Researcher: The target is a predicted family 2 glycosyltransferase from Enterobacteriaceae.

Target sequence: MKMLNYKPLVSVLIPVYNAEKYIERSLNSIINQTYKNLEIIIINDGSTDRTLDIIRTFTDKRITVVNNEKNLKLIKTLNLGLNLCNGKYIARMDSDDISDPERISKQVEYLEYNEKCVACGSQVRYFSEDGKTKRFQFIAPENSNDILSRMYISSPMCHPSVMFRRDVILNNNLEFNKNYPDAEDYHFWYLLSKYGELHNLQEQLLNYRLSKTQITQTYNKIQRDSSEKIRALIFKDDCGFDANSENISSKEMKKLLQIASIKPGILVYFLKMRRKVDYLYLRIFMRSMFRNGLLNFAVVLKHTMRII

Starting minibinder: MKISFDLFMELFQAIANALERTREEVDKVVARLEEKVKRDPGEDPEEARELLEEVKKLLYRYFKR

In silico complex, binder last:
Amino acid sequence: MKMLNYKPLVSVLIPVYNAEKYIERSLNSIINQTYKNLEIIIINDGSTDRTLDIIRTFTDKRITVVNNEKNLKLIKTLNLGLNLCNGKYIARMDSDDISDPERISKQVEYLEYNEKCVACGSQVRYFSEDGKTKRFQFIAPENSNDILSRMYISSPMCHPSVMFRRDVILNNNLEFNKNYPDAEDYHFWYLLSKYGELHNLQEQLLNYRLSKTQITQTYNKIQRDSSEKIRALIFKDDCGFDANSENISSKEMKKLLQIASIKPGILVYFLKMRRKVDYLYLRIFMRSMFRNGLLNFAVVLKHTMRII
Amino acid sequence: MKISFDLFMELFQAIANALERTREEVDKVVARLEEKVKRDPGEDPEEARELLEEVKKLLYRYFKR
Repeated sequence: MKMLNYKPLVSVLIPVYNAEKYIERSLNSIINQTYKNLEIIIINDGSTDRTLDIIRTFTDKRITVVNNEKNLKLIKTLNLGLNLCNGKYIARMDSDDISDPERISKQVEYLEYNEKCVACGSQVRYFSEDGKTKRFQFIAPENSNDILSRMYISSPMCHPSVMFRRDVILNNNLEFNKNYPDAEDYHFWYLLSKYGELHNLQEQLLNYRLSKTQITQTYNKIQRDSSEKIRALIFKDDCGFDANSENISSKEMKKLLQIASIKPGILVYFLKMRRKVDYLYLRIFMRSMFRNGLLNFAVVLKHTMRII
Repeated sequence: MKISFDLFMELFQAIANALERTREEVDKVVARLEEKVKRDPGEDPEEARELLEEVKKLLYRYFKR
């Protein structure tokens, strides 16, 4: 097995706000990475607790702390942080999660050997301090087509696990968009996908902290509304029509079918949007497309199970 | 080598809604799917049964403890 000898700079971007309970373990997990060529960019977004005091006890010379004058909120803080990063790669990290010791080295290795890949995430391991909070295991789709297929349904990457190429951000003026609050990461993955492949390493390289707030956020109206706008945007960009249109031409349906043969997540979105419009017509139209031998039922089902 | 279209649509909808159900709702969906596989599997009943078992594994993944 070849060893990767080139060790490019990685910027670890950590926005923090009132994280006094968690920041010490989170920051230690980055300091203690087996990959050493890091800059650690901490953006303190106007914390009012002991967060900044705790950060200042760290003497690691790779740490840069930038203090916002007030709480600017996550999107603006992330975008300010993007402009401060100097690494070939930017690794996202949340102030309450814990990265596995080899996370950065494994993501750098993947990106160095896969030049078409613009962003690399991982699976995550859930944990909580009290052990009482339980959730379904998020399963990140692995390859780019599965990720893009999932993107018609929901965010395909766990944000604090993602590393992406800085030059893609700079050359294309990419940023987290304030028009998609609570789903700005979902939209950001879509933007990145236009410039190359996306990938999720199947190893659990991040310990993702669960909280009661995260459980309540499953029903968050703002996140739901933002996500619906993102799904509609992606569908219209790819198909050229709105999924709930009353009149869909045969040309438009052929385009949808071509996409669905590779990325059947588009059918999940389409069916959900059509079920309240005209479900019987939808079934007849879908039956016609499958009868003509364009798609294999079992292949579509197995792919869909993989990406849900 | 193919399953019936109606079974395909039932399986596909079950998968598409997998993250939105309680355990009790999953039990009802599974019972419905088992009846559909018996009644209208299509041209390959063995493939229909194998697909149903894979779908059941997905549907119970979120409630397994």

Every structure and binding outcome here comes from computation, not from experiment.

The first step is F5I, in the binder's first helix. What happens?

Modeller: It is predicted to bind far worse. F5 lies against target R283, M286, R287, F290 and F297, whereas the variant has no reliable placement. Isoleucine probably cannot span that patch in the starting pose. The starting design remains the incumbent.

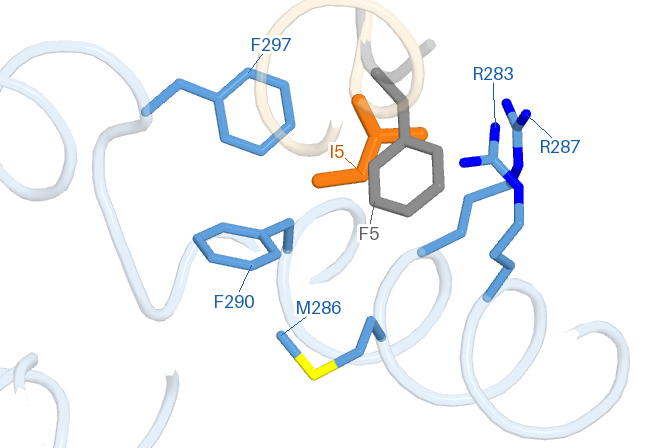
F5I laid onto the earlier pose, with the old side chain gray, the new one orange, and target R283, M286, R287, F290 and F297 blue. Only one of the repeated predictions is pictured each time, with dashes for its possible hydrogen bonds; only those that persist from model to model count as bonds in the text.

Researcher: What about L58H, in helix 3?

Modeller: That is predicted to bind better and becomes the incumbent. Histidine touches target M305, as leucine did. Binder L19 gains contact with target I308, while binder E54 leaves target M305. These small changes don't clearly explain the gain.

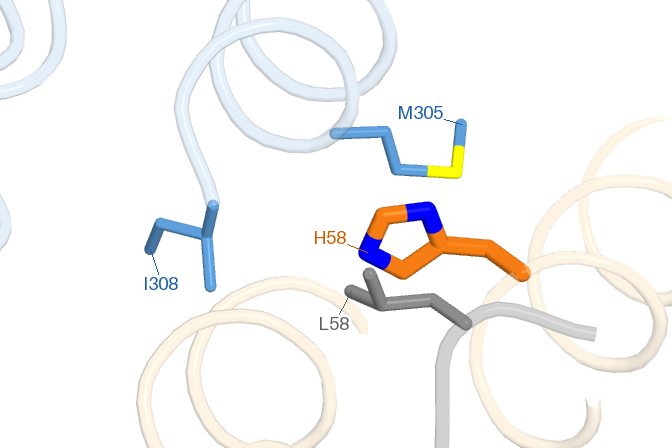
L58H beside target M305 and I308.

Researcher: And F8L, F12M and L19I together, in helix 1?

Modeller: Predicted binding is far worse, with no dependable pose. In the incumbent, F8 and F12 cover a hydrophobic target surface including V268, F297, V300 and L301, and L19 meets target I308. Losing the rings may loosen that fit, but this step cannot separate the mutations.

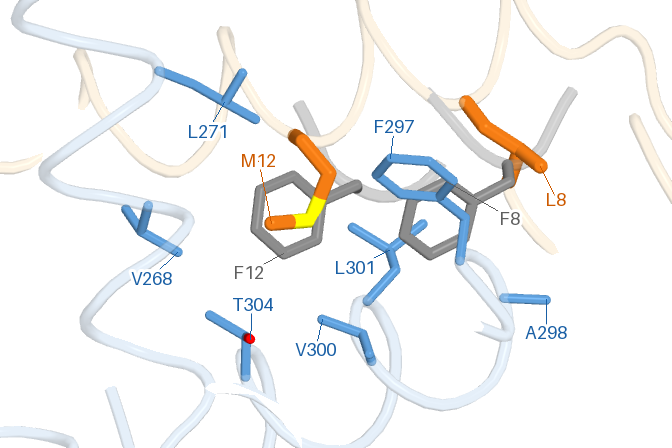
F12M and F8L near target V268, L271, F297, V300 and L301.

Researcher: How do F5I and F8V fare with L51Y in helix 3?

Modeller: They are predicted to bind worse, and the placement becomes uncertain. Both rings that met target F290 and F297 are gone, while L51, which only grazed target A298, L301 and K302, grows bulkier. Any of these could contribute.

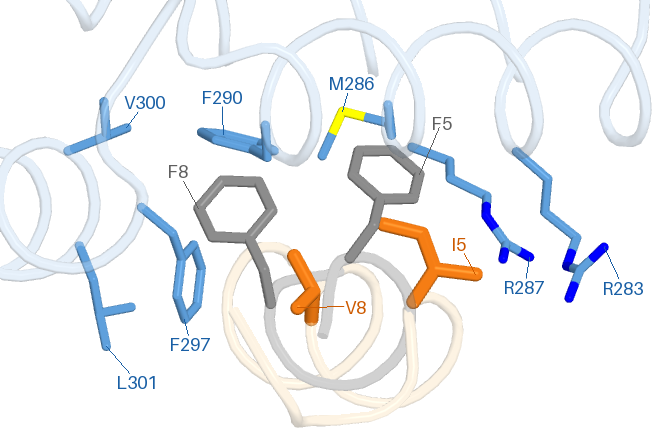
F5I and F8V near target M286, F290, F297 and L301.

Researcher: What of F12Y, H58Q and, in the closing loop, R61F?

Modeller: The combination is predicted to bind far worse and has no trustworthy pose. Tyrosine adds a hydroxyl where F12 met target L267, V268 and L271, and burying it could be costly. But H58 touched target M305 and R61 hydrogen-bonded to the target's I308 backbone, so the cause is unresolved.

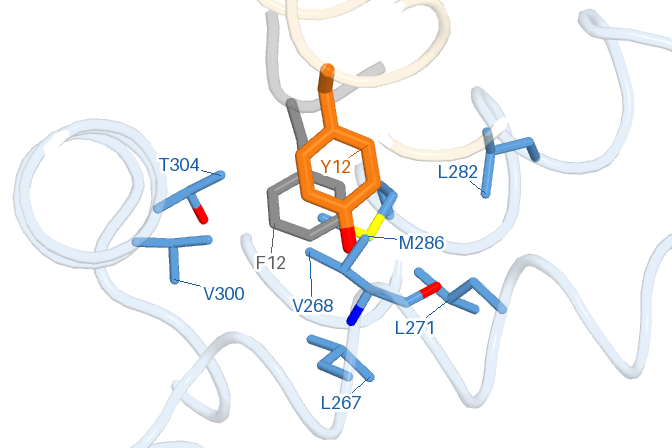
F12Y among target L267, V268, L271, V300 and T304.

Researcher: What does I15T do in helix 1?

Modeller: It is predicted to bind worse. Threonine keeps isoleucine's contacts with target T304 and M305 but loses target L301, as do binder F8 and F12. A smaller, more polar side chain seems to loosen the whole hydrophobic cluster.

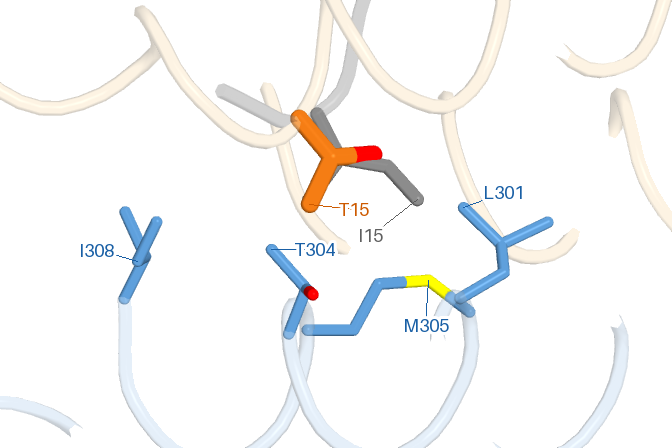
I15T with target L301, T304, M305 and I308.

Researcher: And E47A, in helix 3?

Modeller: Predicted binding is about the same. E47 only brushes target A298, and alanine makes no lasting contact, suggesting that this peripheral position contributes little. The mutation is not kept.

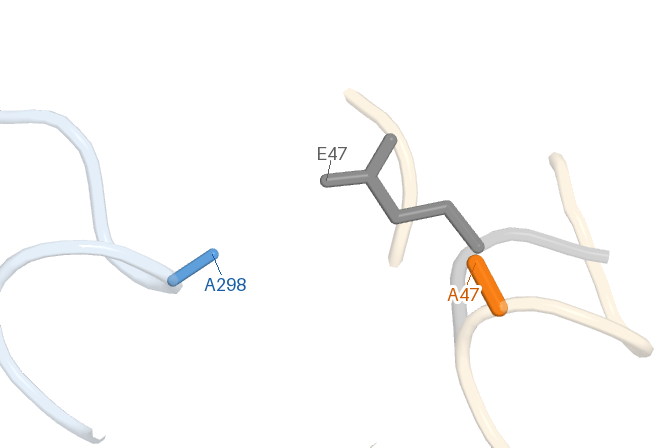
E47A near target A298.

Researcher: What about I3S, in the opening loop?

Modeller: This one is predicted to bind far worse. I3 rests on target F297, and with serine the binder cannot be placed reliably. A small hydroxyl-bearing side chain is probably poor cover for that aromatic ring.

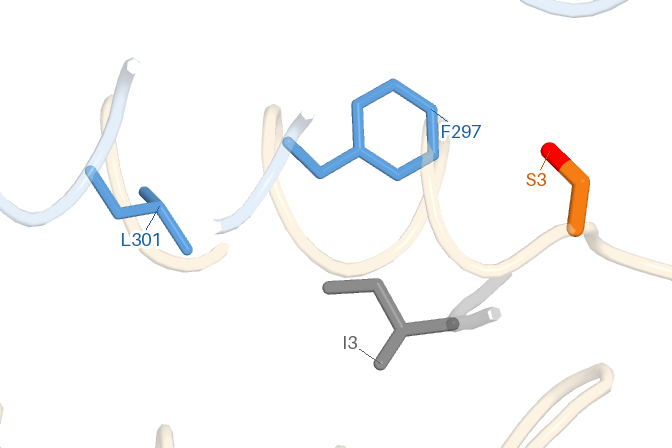
I3S laid onto the earlier pose, beside target F297 and L301.

Researcher: How about F8E, F12W and R61Q?

Modeller: Together they are predicted to bind far worse, with no convincing pose. Glutamate brings charge where F8 met hydrophobic target residues, tryptophan may crowd the space F12 filled, and glutamine may not reach the target's I308 backbone as R61 did. Their separate effects are unknown.

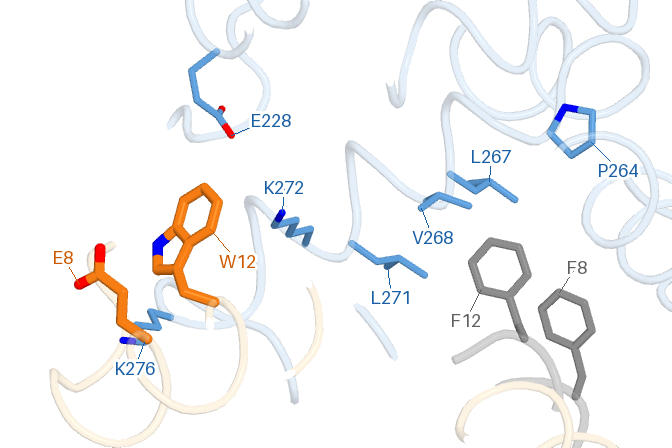
F12W and F8E laid onto the earlier pose, with target residues including L267, V268, L271 and K272.

Researcher: And A16D in helix 1, with E54D and V55A in helix 3?

Modeller: Modelled binding is far worse, and the pose is unresolved. A16 sat against target V268 and V55 against target M305, while E54 hardly reached the target. Adding charge beside a valine or trimming the cover over a methionine could each hurt.

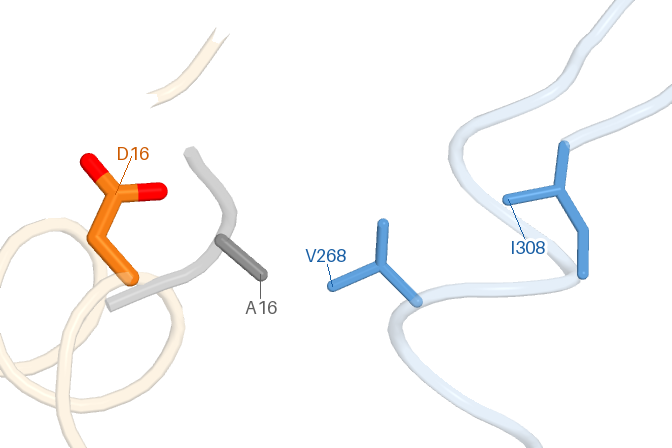
A16D near target V268 and I308.

Researcher: What does F8L do alone?

Modeller: It is predicted to bind far worse. F8 nestles among target F290, F297, V300 and L301, but leucine yields no reliable pose. Hydrophobicity alone seems insufficient without the broad ring. This mutation could account for the earlier loss with F12M and L19I.

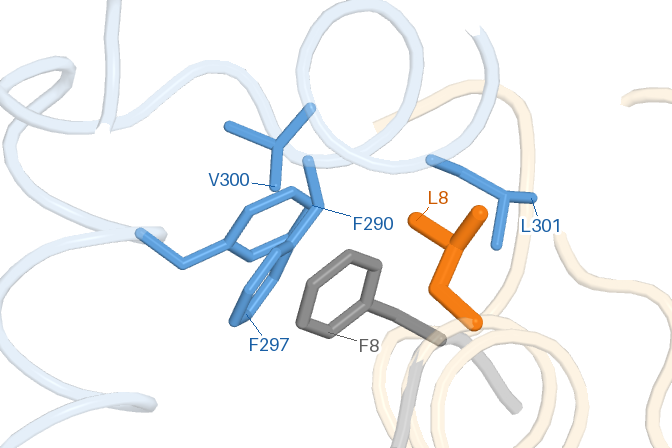
F8L with target F290, F297, V300 and L301.

Researcher: What about F12L and A18V in helix 1, with Y62N in the closing loop?

Modeller: This design is predicted to bind far better and becomes the incumbent, retaining L58H. L12 keeps target V268, L301 and T304 but gives up L267, L271 and V300. V18 reaches target F136, where alanine had no steady partner, and position 62 moves from target F136 to Q137.

The pose also shifts. Binder F5 trades target R287 and F290 for Y279 and L282, and binder D6 swaps its salt bridge with target R287 for a hydrogen bond to Y279. The gain may come from this reseating, though no single mutation can be credited.

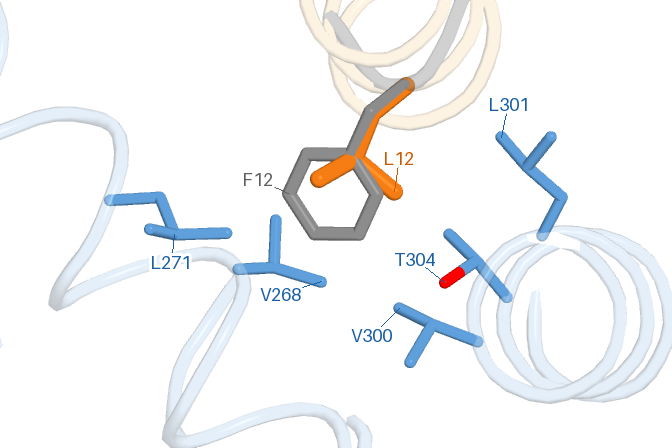
F12L with the old binder laid onto the new pose, among target V268, L271, V300, L301 and T304.

Researcher: Next are F5I, A16V and the loop mutation F63Y. How do they fare?

Modeller: They are predicted to bind better, and all three carry forward. I5 retains target R283, M286 and F297, dropping Y279 and L282, while binder F8 and M9 gain target M286. V16 rests on target I153, which alanine only skimmed, and position 63 moves from target R135 and F136 to K134. Binder N62 also gains target F136.

F5I alone was very costly at the start. The shifted pose or its companion mutations may now accommodate it, which doesn't show that it helps.

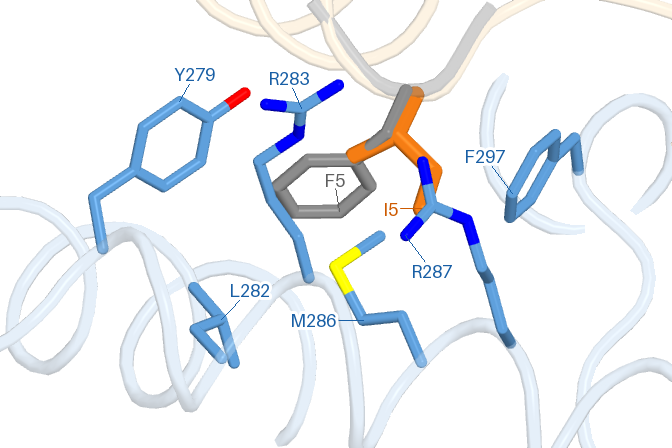
F5I near target Y279, L282, R283, M286 and F297.

Researcher: And V18K?

Modeller: Predicted binding is worse. Valine lay against target F136, whereas lysine finds no steady partner. Binder H58 also loses F136, and binder M9 loses target M286. A new salt bridge from binder E54 to target K302 apparently cannot replace that packing.

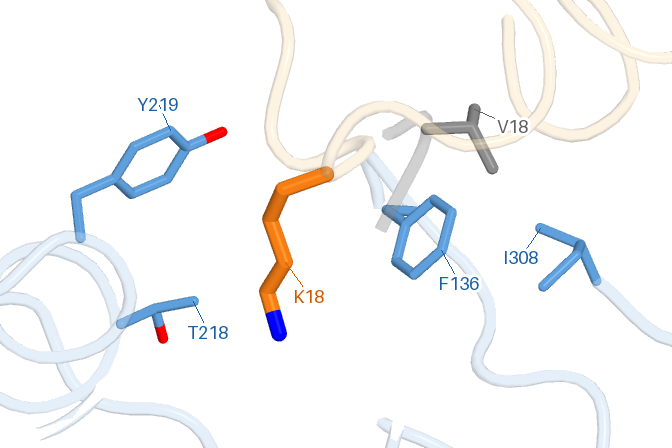
V18K with target F136, T218, Y219 and I308.

Researcher: What about E20D, in helix 1?

Modeller: It leaves predicted binding essentially unchanged and is not kept. E20 scarcely reaches target R224, and the shorter aspartate has no stable contact. Binder N62 gains a hydrogen bond to the target's R135 backbone, without evident benefit.

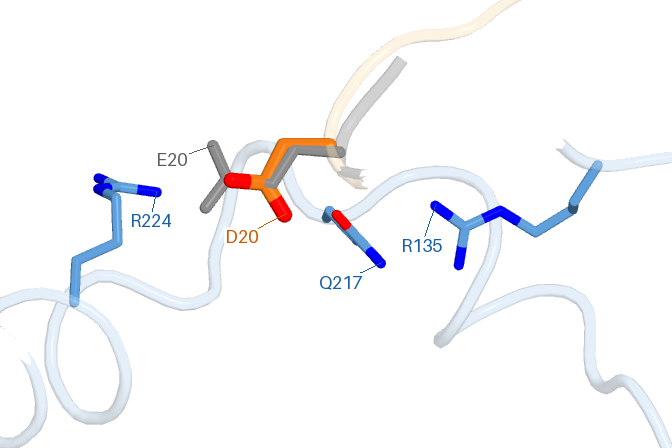
E20D near target R135, Q217 and R224.

Researcher: How do I5F, N62R and Y63S fare?

Modeller: They are predicted to bind far worse. The pose shifts, with F5 regaining target R287 and F290 and binder D6 losing its hydrogen bond to target Y279. R62 keeps target F136 and trades Q137 for I139 and the I308 backbone, while S63 loses target K134 and binder F8 loses target L271. The new contacts apparently don't offset the losses, though no mutation is isolated.

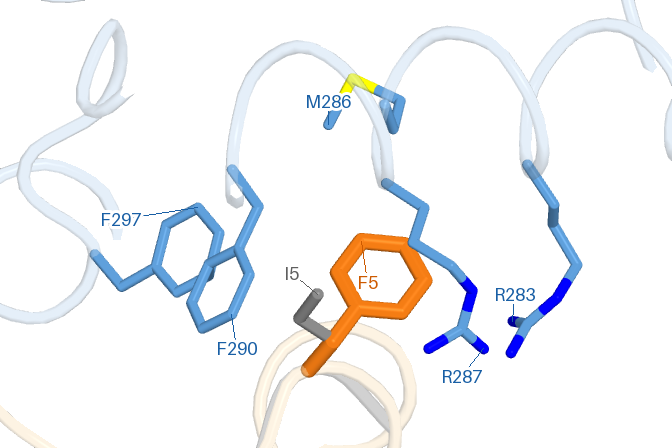
I5F with the old binder laid onto the new pose, near target R283, M286, R287, F290 and F297.

Researcher: And L51F?

Modeller: It is predicted to bind far worse, with no credible placement. L51 fits against target A298 and L301, where a rigid ring may be too bulky. The earlier combination containing L51Y is consistent with that.

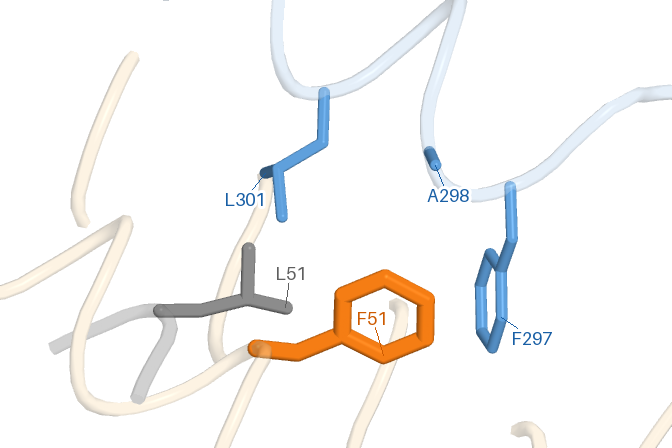
L51F beside target F297, A298 and L301.

Researcher: Which design is best overall?

Modeller: The one carrying F5I, F12L, A16V, A18V, L58H, Y62N and F63Y. It is predicted to bind far better than the start, with a confidently modelled interface.

Final sequence: MKISIDLFMELLQAIVNVLERTREEVDKVVARLEEKVKRDPGEDPEEARELLEEVKKHLYRNYKR

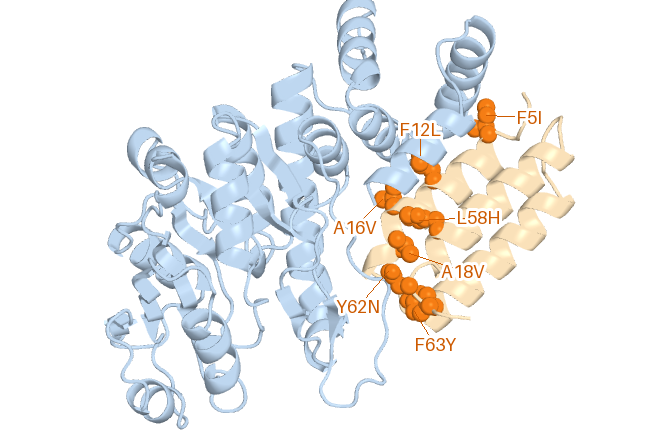
The final complex, with the target pale blue, the binder pale orange and side chains that differ from the start as orange spheres.

Researcher: What does this target want from a binder?

Modeller: The predictions favor hydrophobic cover over target F297, V300, L301 and M305. Single mutations support binder I3, an aromatic F8, a nonpolar I15 and leucine rather than a ring at 51. They also support valine over lysine at 18, against target F136, and histidine over leucine at 58.

Binder I5, L12, V16, N62 and Y63 are favored only in combinations, and the best size at 5 appears to depend on its surroundings. Alongside the hydrophobic patch, binder D6 and E10 form modelled salt bridges with target R283 and R275, though neither is tested by mutation.

The predictions argue against polar replacements at binder positions 3, 15 and 18, shrinking F8 or enlarging L51, and suggest little gain from trimming peripheral E20 or E47.